The binder covers a face of a bacterial HicB-like antitoxin domain where β-strands lie beside a helix and the loop that follows it. This surface mixes exposed hydrophobic side chains, backbone hydrogen-bonding groups and several glutamates. The binder is a 122-residue nanobody (VHH), numbered sequentially along its chain rather than by an antibody scheme. All structures and binding effects here are computed, not measured.

Target sequence: MLFTVIVSKEDNWYIAKCVENSVASQGKTIEEAIANLKETLELYYEGEEIQKPQMPPLITTIEVAV

Starting nanobody: QVQLVESGGGLVQPGGSLRLSCAASGFTIEFIIMGWYRQAPGKQRELVARFINEDATKYADSVKGRFTISGDNAKNTVYLQMNSLKPEDTAVYYCNARGPPEHFGGDKGEYWGQGTQVTVSS

Here is the predicted structure of the unmutated complex.
């Protein structure tokens, strides 16, 4: 099952956040943060019935004059 | 090192309320799956509630609408508010923490508290 992940940098940590359920994890690198999030999601859903697939989000950026 | 300390258990009448606390030390709860489990005599330990954040919580069907799990990252503490208590809620309640081992600062990814007794009886 696919999850959507947004990664941001906070201080000296990378934070990986799952858009679908707001579950987050951290790491010293982007790859580490994502790996930790994956492990956490696997633990969180362990033994659970998986719900039907949702439409994947479309992600973009916009520029605003401010 | 890593510790989970439960408190708030006790004897209560049916229909009453109790609030359990699980104070964590040796790690921060922000990125950790915190949970409450319970075990009645002669039964298997069962999940009661699981918490990472307000958008990622789960409850056993038997407690939905009566129990609320919540967390306070600043106090590094997870709570279980138990309302409308019934005799079948009588059990030892255990705090549980699960997550990537590095978030605990070691090589273990799961820790348990000592348990607190909840008894619902007239």
């Amino acid at each position: 099952m696919l999850f959507t992940v947004i990664v941001s940098k906070e201080d000296n940590w990378y934070i990986a956040k799952c858009v679908e359920n707001s579950v987050a994890s951290q790491g010293k690198t982007i790859e580490e943060a994502i790996a930790n999030l994956k492990e956490t999601l696997e633990l969180y859903y362990e033994g659970e019935e998986i719900q039907k697939p949702q439409m994947p989000p479309l992600i973009t950026t916009i520029e605003v004059a401010v | 090192q890593v510790q989970l300390v439960e408190s708030g258990g006790g004897l209560v009448q049916p229909g009453g309320s109790l609030r359990l606390s699980c104070a964590a030390s040796g790690f921060t709860i922000e990125f950790i799956i915190m949970g409450w489990y319970r075990q009645a005599p002669g039964k298997q330990r069962e999940l009661v509630a699981r918490f990472i954040n307000e958008d990622a919580t789960k409850y056993a069907d038997s407690v939905k609408g009566r129990f609320t799990i919540s967390g306070d990252n600043a106090k590094n503490t997870v709570y279980l508010q138990m309302n409308s208590l019934k005799p079948e809620d009588t059990a030892v309640y255990y705090c549980n923490a699960r997550g990537p081992p590095e978030h605990f600062g070691g090589d273990k990814g799961e820790y348990w508290g000592q348990g607190t007794q909840v008894t619902v009886s007239s």

Every change is to the nanobody and is made on the baseline, the best design up to that point.

## Design 1: R50E/N53L

In CDR2, R50 lies against target Y44, hydrogen-bonds to its backbone and forms a salt bridge with target E48. N53 hydrogen-bonds to the backbone of target S22. Scoring of R50E/N53L places its predicted binding below the baseline.

No reliable binding mode emerges. Glutamate would bring a negative charge to an acidic loop, and leucine's side chain cannot hydrogen-bond, so either could be responsible.

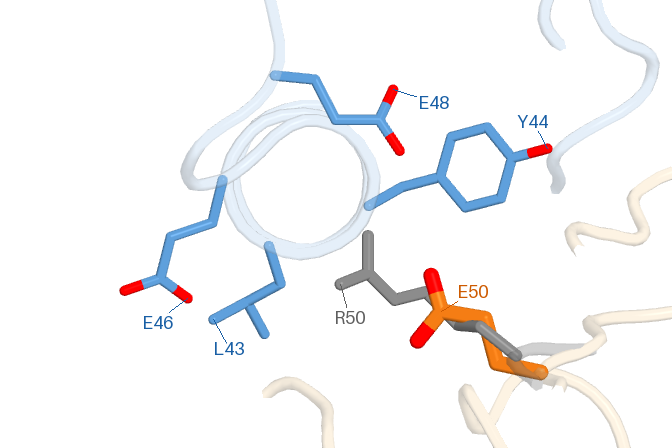
R50E near target L43, Y44, E46 and E48, with the old side chain gray, the new one orange and target residues blue. Throughout, dashed lines are the polar contacts of just the one model drawn; the text goes by what most predictions agree on, which may be fewer bonds.

## Design 2: I33V/K58I

I33 in CDR1 touches target T40, L43 and Y44, while K58 in CDR2 rests against target Y44 and pairs with E48. What I33V/K58I does to predicted binding is strengthen it, and this becomes the baseline.

V33 keeps the Y44 contact, and I58 spans target Y44, Y45 and E48. Binder R50 trades its E48 salt bridge for contact with target E46, and binder F31 reaches target I15. A smaller residue at 33 may let the nanobody settle differently, though neither change is tested alone.

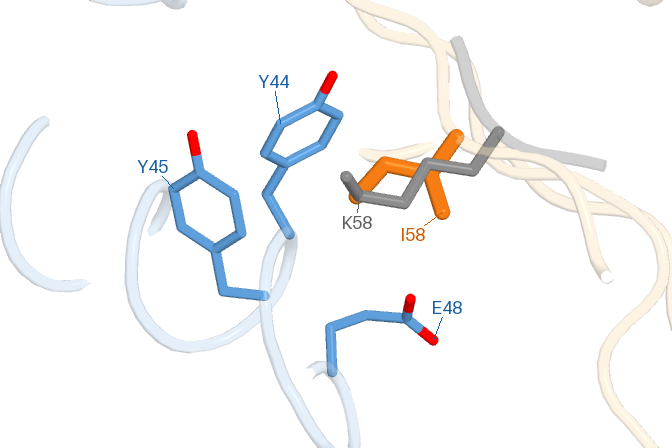
K58I beside target Y44, Y45 and E48.

## Design 3: R50L/R98K

R50 now hydrogen-bonds to the backbone of target Y44 and E46. R98 in CDR3 touches target L43 and forms a salt bridge with E46. Next to the baseline, the R50L/R98K variant is predicted to bind far worse.

The complex cannot be modelled with confidence. Lysine preserves the charge at 98, so the likelier cause is leucine's inability to replace the hydrogen bonds of R50.

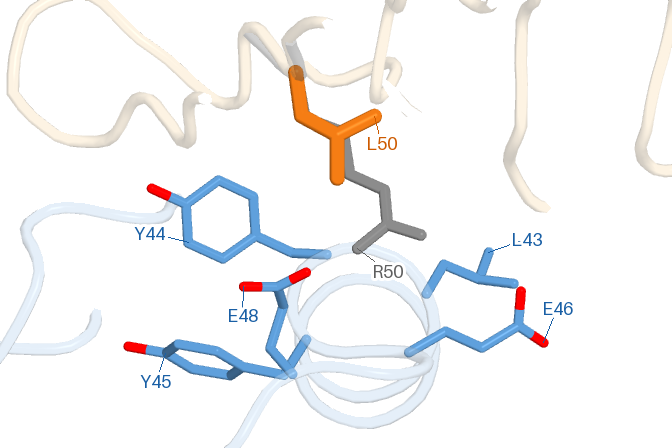
R50L laid onto the baseline pose, near target L43, Y44, Y45, E46 and E48.

## Design 4: V33W/I52D

V33 and CDR2's I52 both touch target Y44, and I52 also meets target V23. Scoring puts the predicted binding of V33W/I52D far below the baseline.

No dependable pose is found. Tryptophan may be too bulky against the helix, and aspartate would put a charge in a hydrophobic contact.

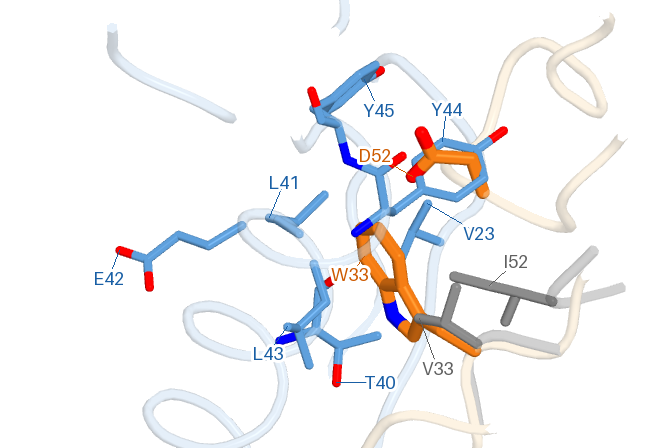
V33W/I52D laid onto the baseline pose, near target V23 and T40 through Y45.

## Design 5: I52V/I58P

I52 sits against target V23 and Y44, and I58 against target Y44, Y45 and E48. The predicted effect of I52V/I58P is to weaken binding.

V52 keeps its partners, but P58 touches only E48, and binder A56 also loses Y44. Reduced cover over the tyrosines is a plausible cause, and proline may distort the binder's backbone too.

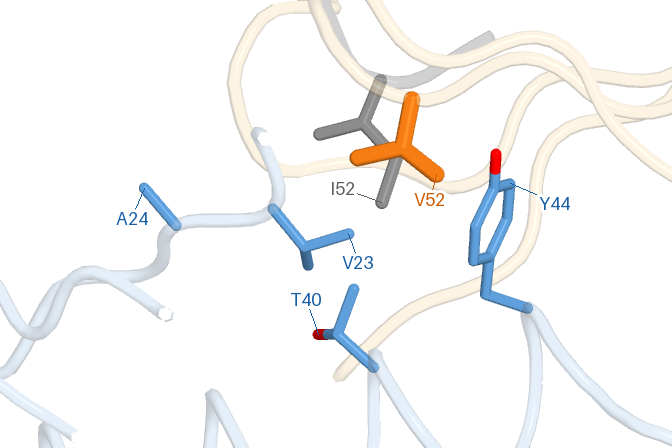
I52V beside target V23, A24, T40 and Y44.

## Design 6: I52L/I58K

Again I52 starts against target V23 and Y44, and I58 against target Y44, Y45 and E48. Next to the baseline, I52L/I58K is expected to bind about equally well, and it is not carried forward.

L52 touches target V23 and T40. K58 keeps isoleucine's partners and restores the E48 salt bridge. Lysine's long hydrocarbon stem can probably stand in for isoleucine, although opposing effects of the two changes could be cancelling.

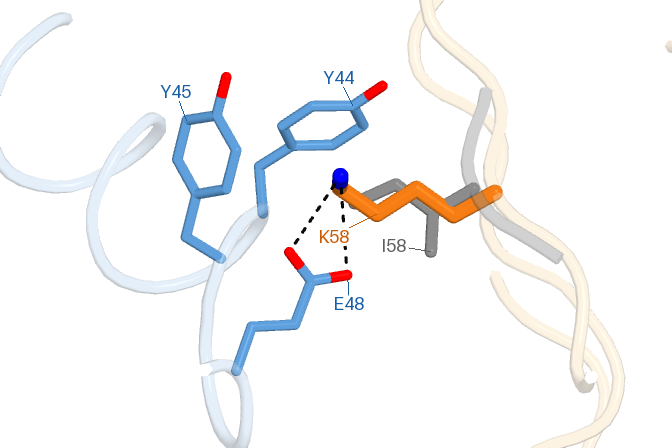
I58K beside target Y44, Y45 and E48.

## Design 7: I58V/R98L

I58 covers target Y44, Y45 and E48, while R98 touches target L43 and pairs with E46. Scoring places I58V/R98L far below the baseline in predicted binding.

The model gives no trustworthy placement. Leucine cannot form the E46 salt bridge, which seems a greater loss than shortening residue 58, but the two are not separated.

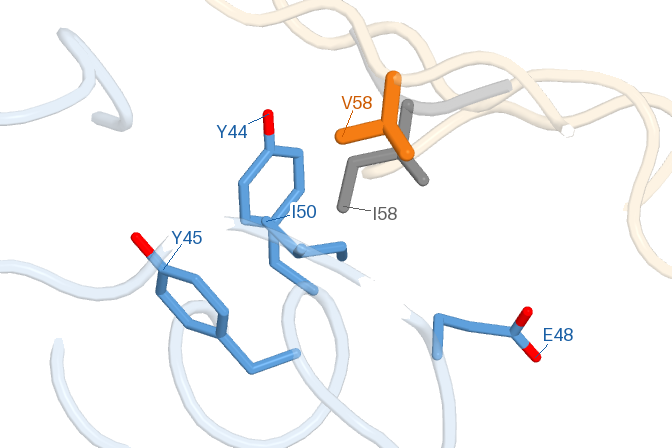
I58V near target Y44, Y45, E48 and I50.

## Design 8: F31L/T57D

F31 in CDR1 lies across target strand residues I15, A24, S25 and Q26. T57 in CDR2 hydrogen-bonds to target Y44 through its own backbone. What F31L/T57D does to computed binding is weaken it.

D57 keeps the backbone bond. L31 no longer reaches I15, and binder H103 loses target N36. Leucine probably covers the strands less well than a flat ring, though the added negative charge may also count.

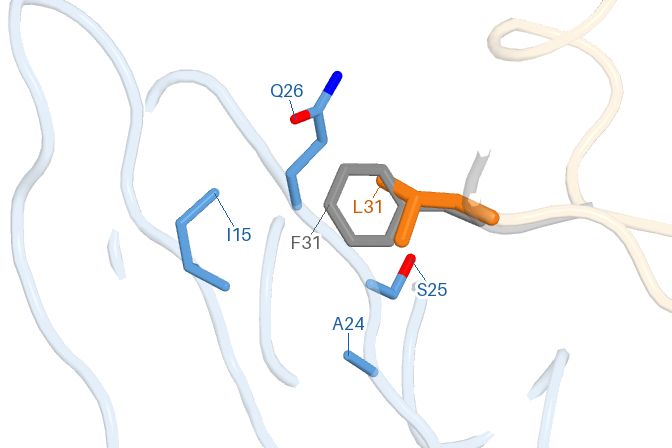
F31L against target I15, A24, S25 and Q26.

## Design 9: N53S/I58K

N53 hydrogen-bonds to the backbone of target S22, and I58 contacts target Y44, Y45 and E48. Compared with the baseline, N53S/I58K is predicted to bind worse.

K58 makes the same contacts as in design 6, whereas S53 only grazes S22. Serine appears too short to keep asparagine's hydrogen bond, making it the likelier cause.

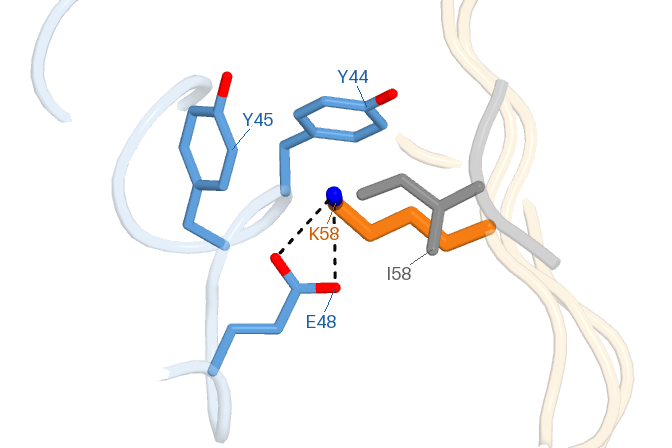
I58K alongside target Y44, Y45 and E48.

## Design 10: E30R/R98K

E30 in CDR1 has no consistent target contact. R98 touches target L43 and pairs with E46. Scoring of E30R/R98K puts its predicted binding above the baseline, which it replaces.

R30 forms a new salt bridge with target E10, and K98 keeps both of arginine's interactions. The charge reversal at 30 probably supplies the gain on this acidic surface, though it is not isolated. That lysine is tolerated here also points to R50L as the problem in design 3.

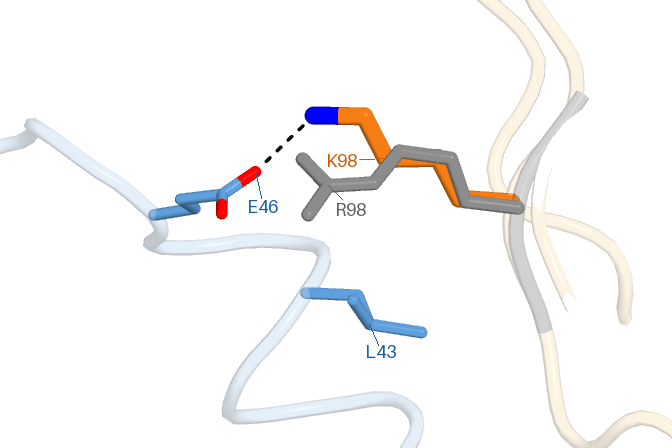
R98K beside target L43 and E46.

## Design 11: R50L/K98H

R50 bonds to the backbone of target Y44 and E46. Both R50 and K98 form salt bridges with E46, and K98 touches target L43. The predicted effect of R50L/K98H is to weaken binding greatly.

As with the earlier substitutions at 50, the pose is uncertain. Leucine is uncharged and histidine mostly so, which would leave E46 without a positive partner.

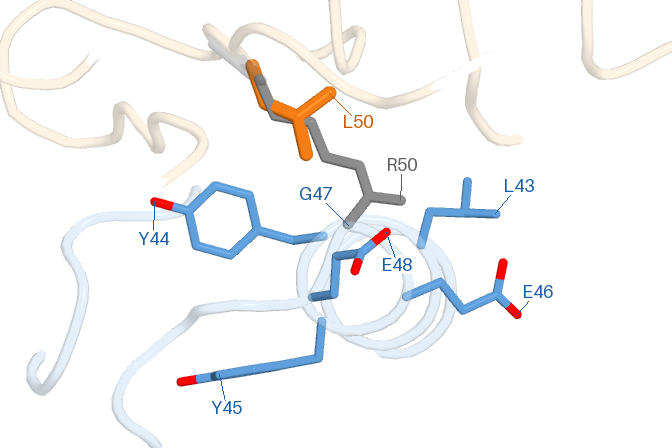
R50L near target L43 through E48.

## Design 12: V33I/P101S

V33 touches target L43 and Y44 in this baseline, while P101 in CDR3 only brushes target E39. Next to the baseline, V33I/P101S is expected to bind far worse.

I33 regains target T40, but binder R50 loses its close packing with Y44 and E46, and binder I58 loses Y45. S101 remains marginal. The extra methyl group may push CDR2 off the target, consistent with design 2, or losing proline may loosen CDR3.

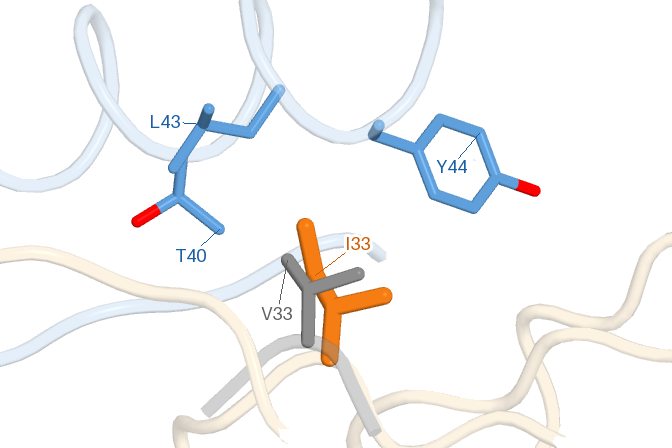
V33I beside target T40, L43 and Y44.

## Design 13: F31S/I52V

F31 covers target I15, A24, S25 and Q26, and I52 touches target V23 and Y44. Scoring leaves F31S/I52V far below the baseline in predicted binding.

S31 hydrogen-bonds to Q26 and the A24 backbone but loses I15, while V52 keeps its partners. The new bonds apparently cannot repay the loss of a ring's buried surface. Valine may contribute, since design 5 also carries it.

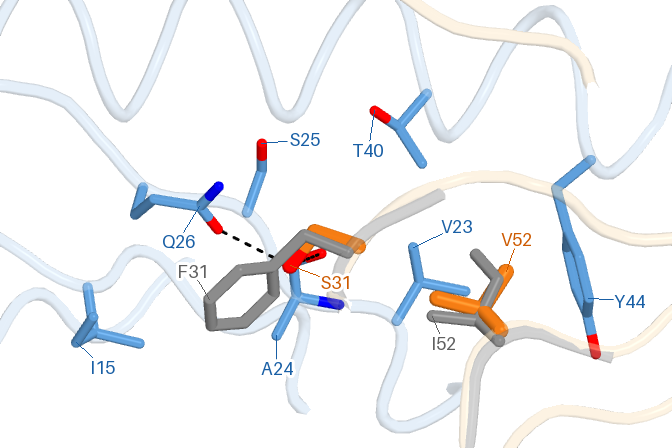
F31S/I52V near target I15, V23 through Q26, T40 and Y44.

## Design 14: D55F/P100A

D55 in CDR2 makes only glancing contact with target N21 and S22. P100 in CDR3 rests on target helix residues N36 and E39. What D55F/P100A does to modelled binding is weaken it sharply.

F55 finds no steady partner, A100 hardly reaches the helix, and binder H103 loses its hydrogen bond to N36. Proline probably both fills this spot and shapes the loop, while an exposed phenylalanine may add its own cost.

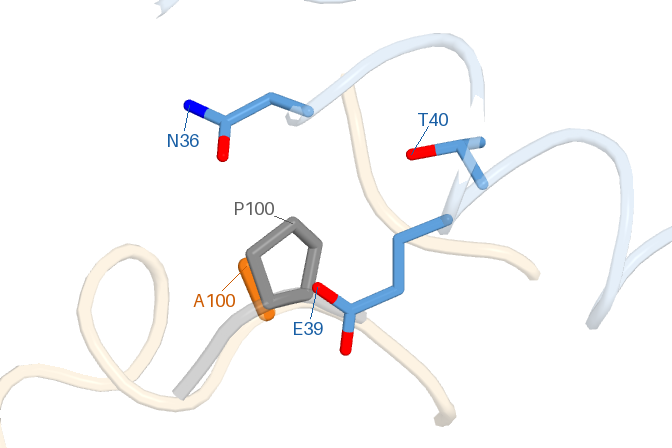
P100A beside target N36, E39 and T40.

## Design 15: I52L/E102S

I52 touches target V23 and Y44. E102 in CDR3 hydrogen-bonds to target N36 but sits close to the like charge of target E32. Next to the baseline, I52L/E102S is predicted to bind better, and it becomes the baseline.

L52 adds contact with target A24. S102 only skims N36, and binder H103 moves its hydrogen bond from N36 to target S25. Since I52L brings no net gain in design 6, relief of charge repulsion is the likelier explanation.

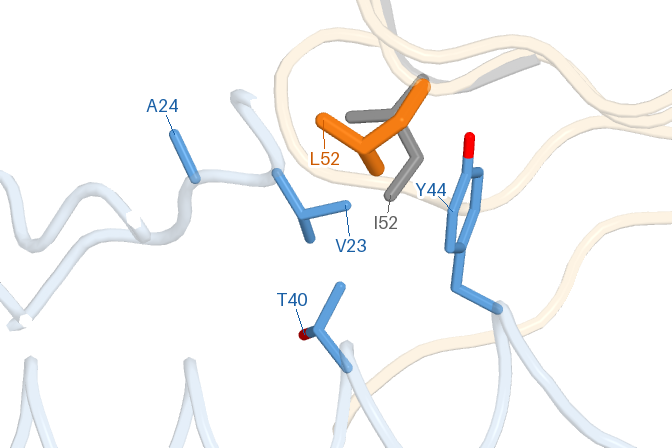
I52L beside target V23, A24, T40 and Y44.

## Design 16: F31W/G99K

F31 lies over target I15, A24, S25 and Q26, and G99 in CDR3 lightly touches target E39 and L43. Scoring of F31W/G99K places its predicted binding below the baseline.

W31 keeps those contacts and adds a hydrogen bond to Q26, while K99 forms no salt bridge. CDR3 rearranges: P100 loses target N36, H103 loses its bond to target S25, and E110 comes near the like-charged target E46. This suggests that replacing glycine disturbs the loop, though tryptophan is not cleared.

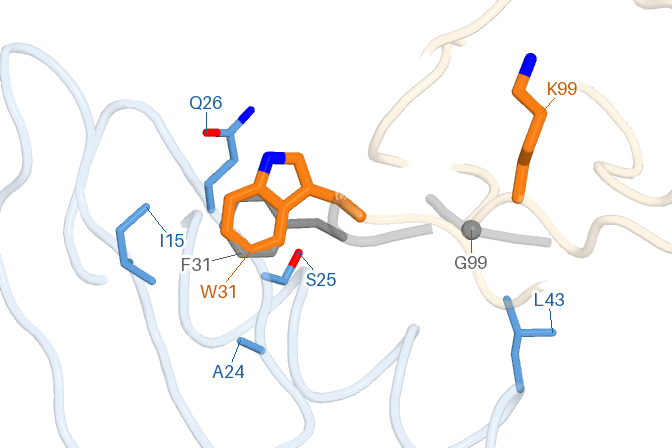
F31W/G99K near target I15, A24, S25, Q26 and L43.

## Design 17: D55V/G99T

D55 grazes target N21 and S22, and G99 grazes target E39 and L43. The computed effect of D55V/G99T is to weaken binding greatly.

No convincing complex results, and such slight original contacts do not explain why. CDR3 may need a conformation that glycine allows and β-branched threonine resists, or D55 may support the CDR2 turn.

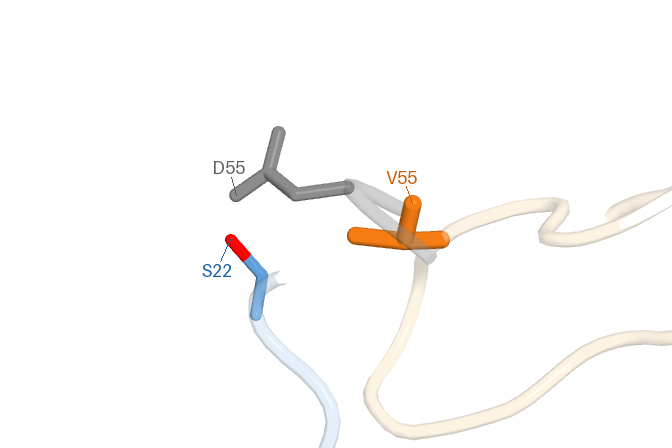
D55V laid onto the baseline pose, near target S22.

## Design 18: K98N/G99V

K98 touches target L43 and pairs with E46, while G99 has only slight contact with target E39 and L43. Against the baseline, K98N/G99V is predicted to bind far worse.

N98 keeps L43 but loses the salt bridge, V99 has no stable partner, and binder P100 again loses target N36. Lost charge and a distorted loop could both contribute.

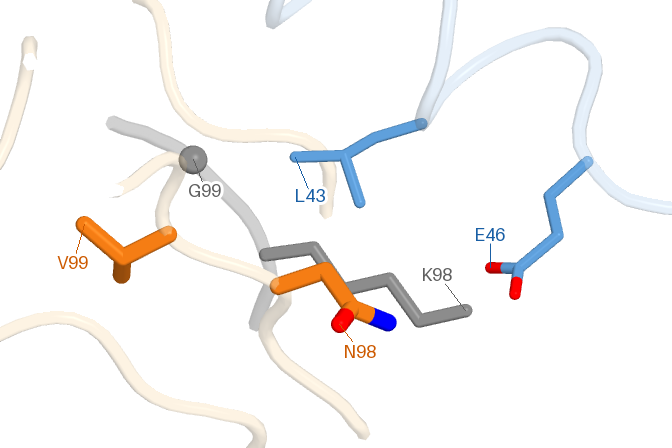
K98N/G99V near target L43 and E46.

## The resulting nanobody

The best overall is design 15, which carries E30R/I33V/I52L/K58I/R98K/E102S. It has a confidently modelled interface and is predicted to bind far better than the start.

Final sequence: QVQLVESGGGLVQPGGSLRLSCAASGFTIRFIVMGWYRQAPGKQRELVARFLNEDATIYADSVKGRFTISGDNAKNTVYLQMNSLKPEDTAVYYCNAKGPPSHFGGDKGEYWGQGTQVTVSS

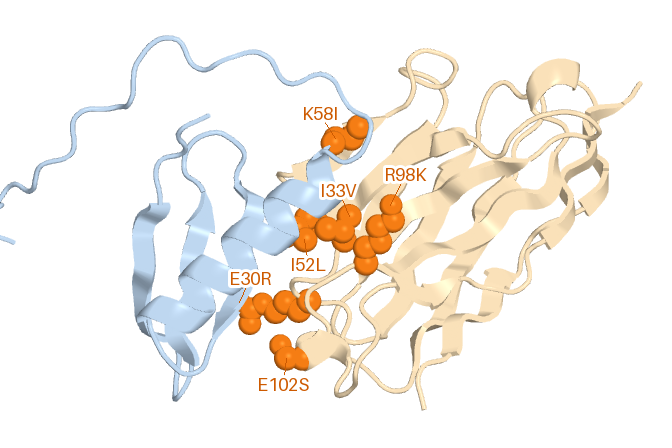
The whole final complex, with the target pale blue, the binder pale orange and side chains that differ from the start as orange spheres.

## What the target wants

The predictions favor a close hydrophobic fit around target Y44, with valine at binder position 33, leucine or isoleucine at 52, and isoleucine or perhaps lysine at 58. They also favor phenylalanine at 31 over the strands, asparagine at 53 for the target S22 backbone, and G99 and P100 where CDR3 meets the helix.

The target's glutamates call for matching charge: arginine at binder position 30 for E10, lysine or arginine at 98 for E46, and a neutral residue at 102 near E32. Arginine at 50 also supplies hydrogen bonds to the backbone of target Y44 and E46.

Because changes come in pairs, each preference is an inference. On that basis, the predictions argue against removing the positive charge at 50 or 98, enlarging 33, shrinking 31, putting a charge at 52 or a hydrophobic residue at 55, and replacing the glycine or prolines at 99 to 101, even where their direct contact is slight.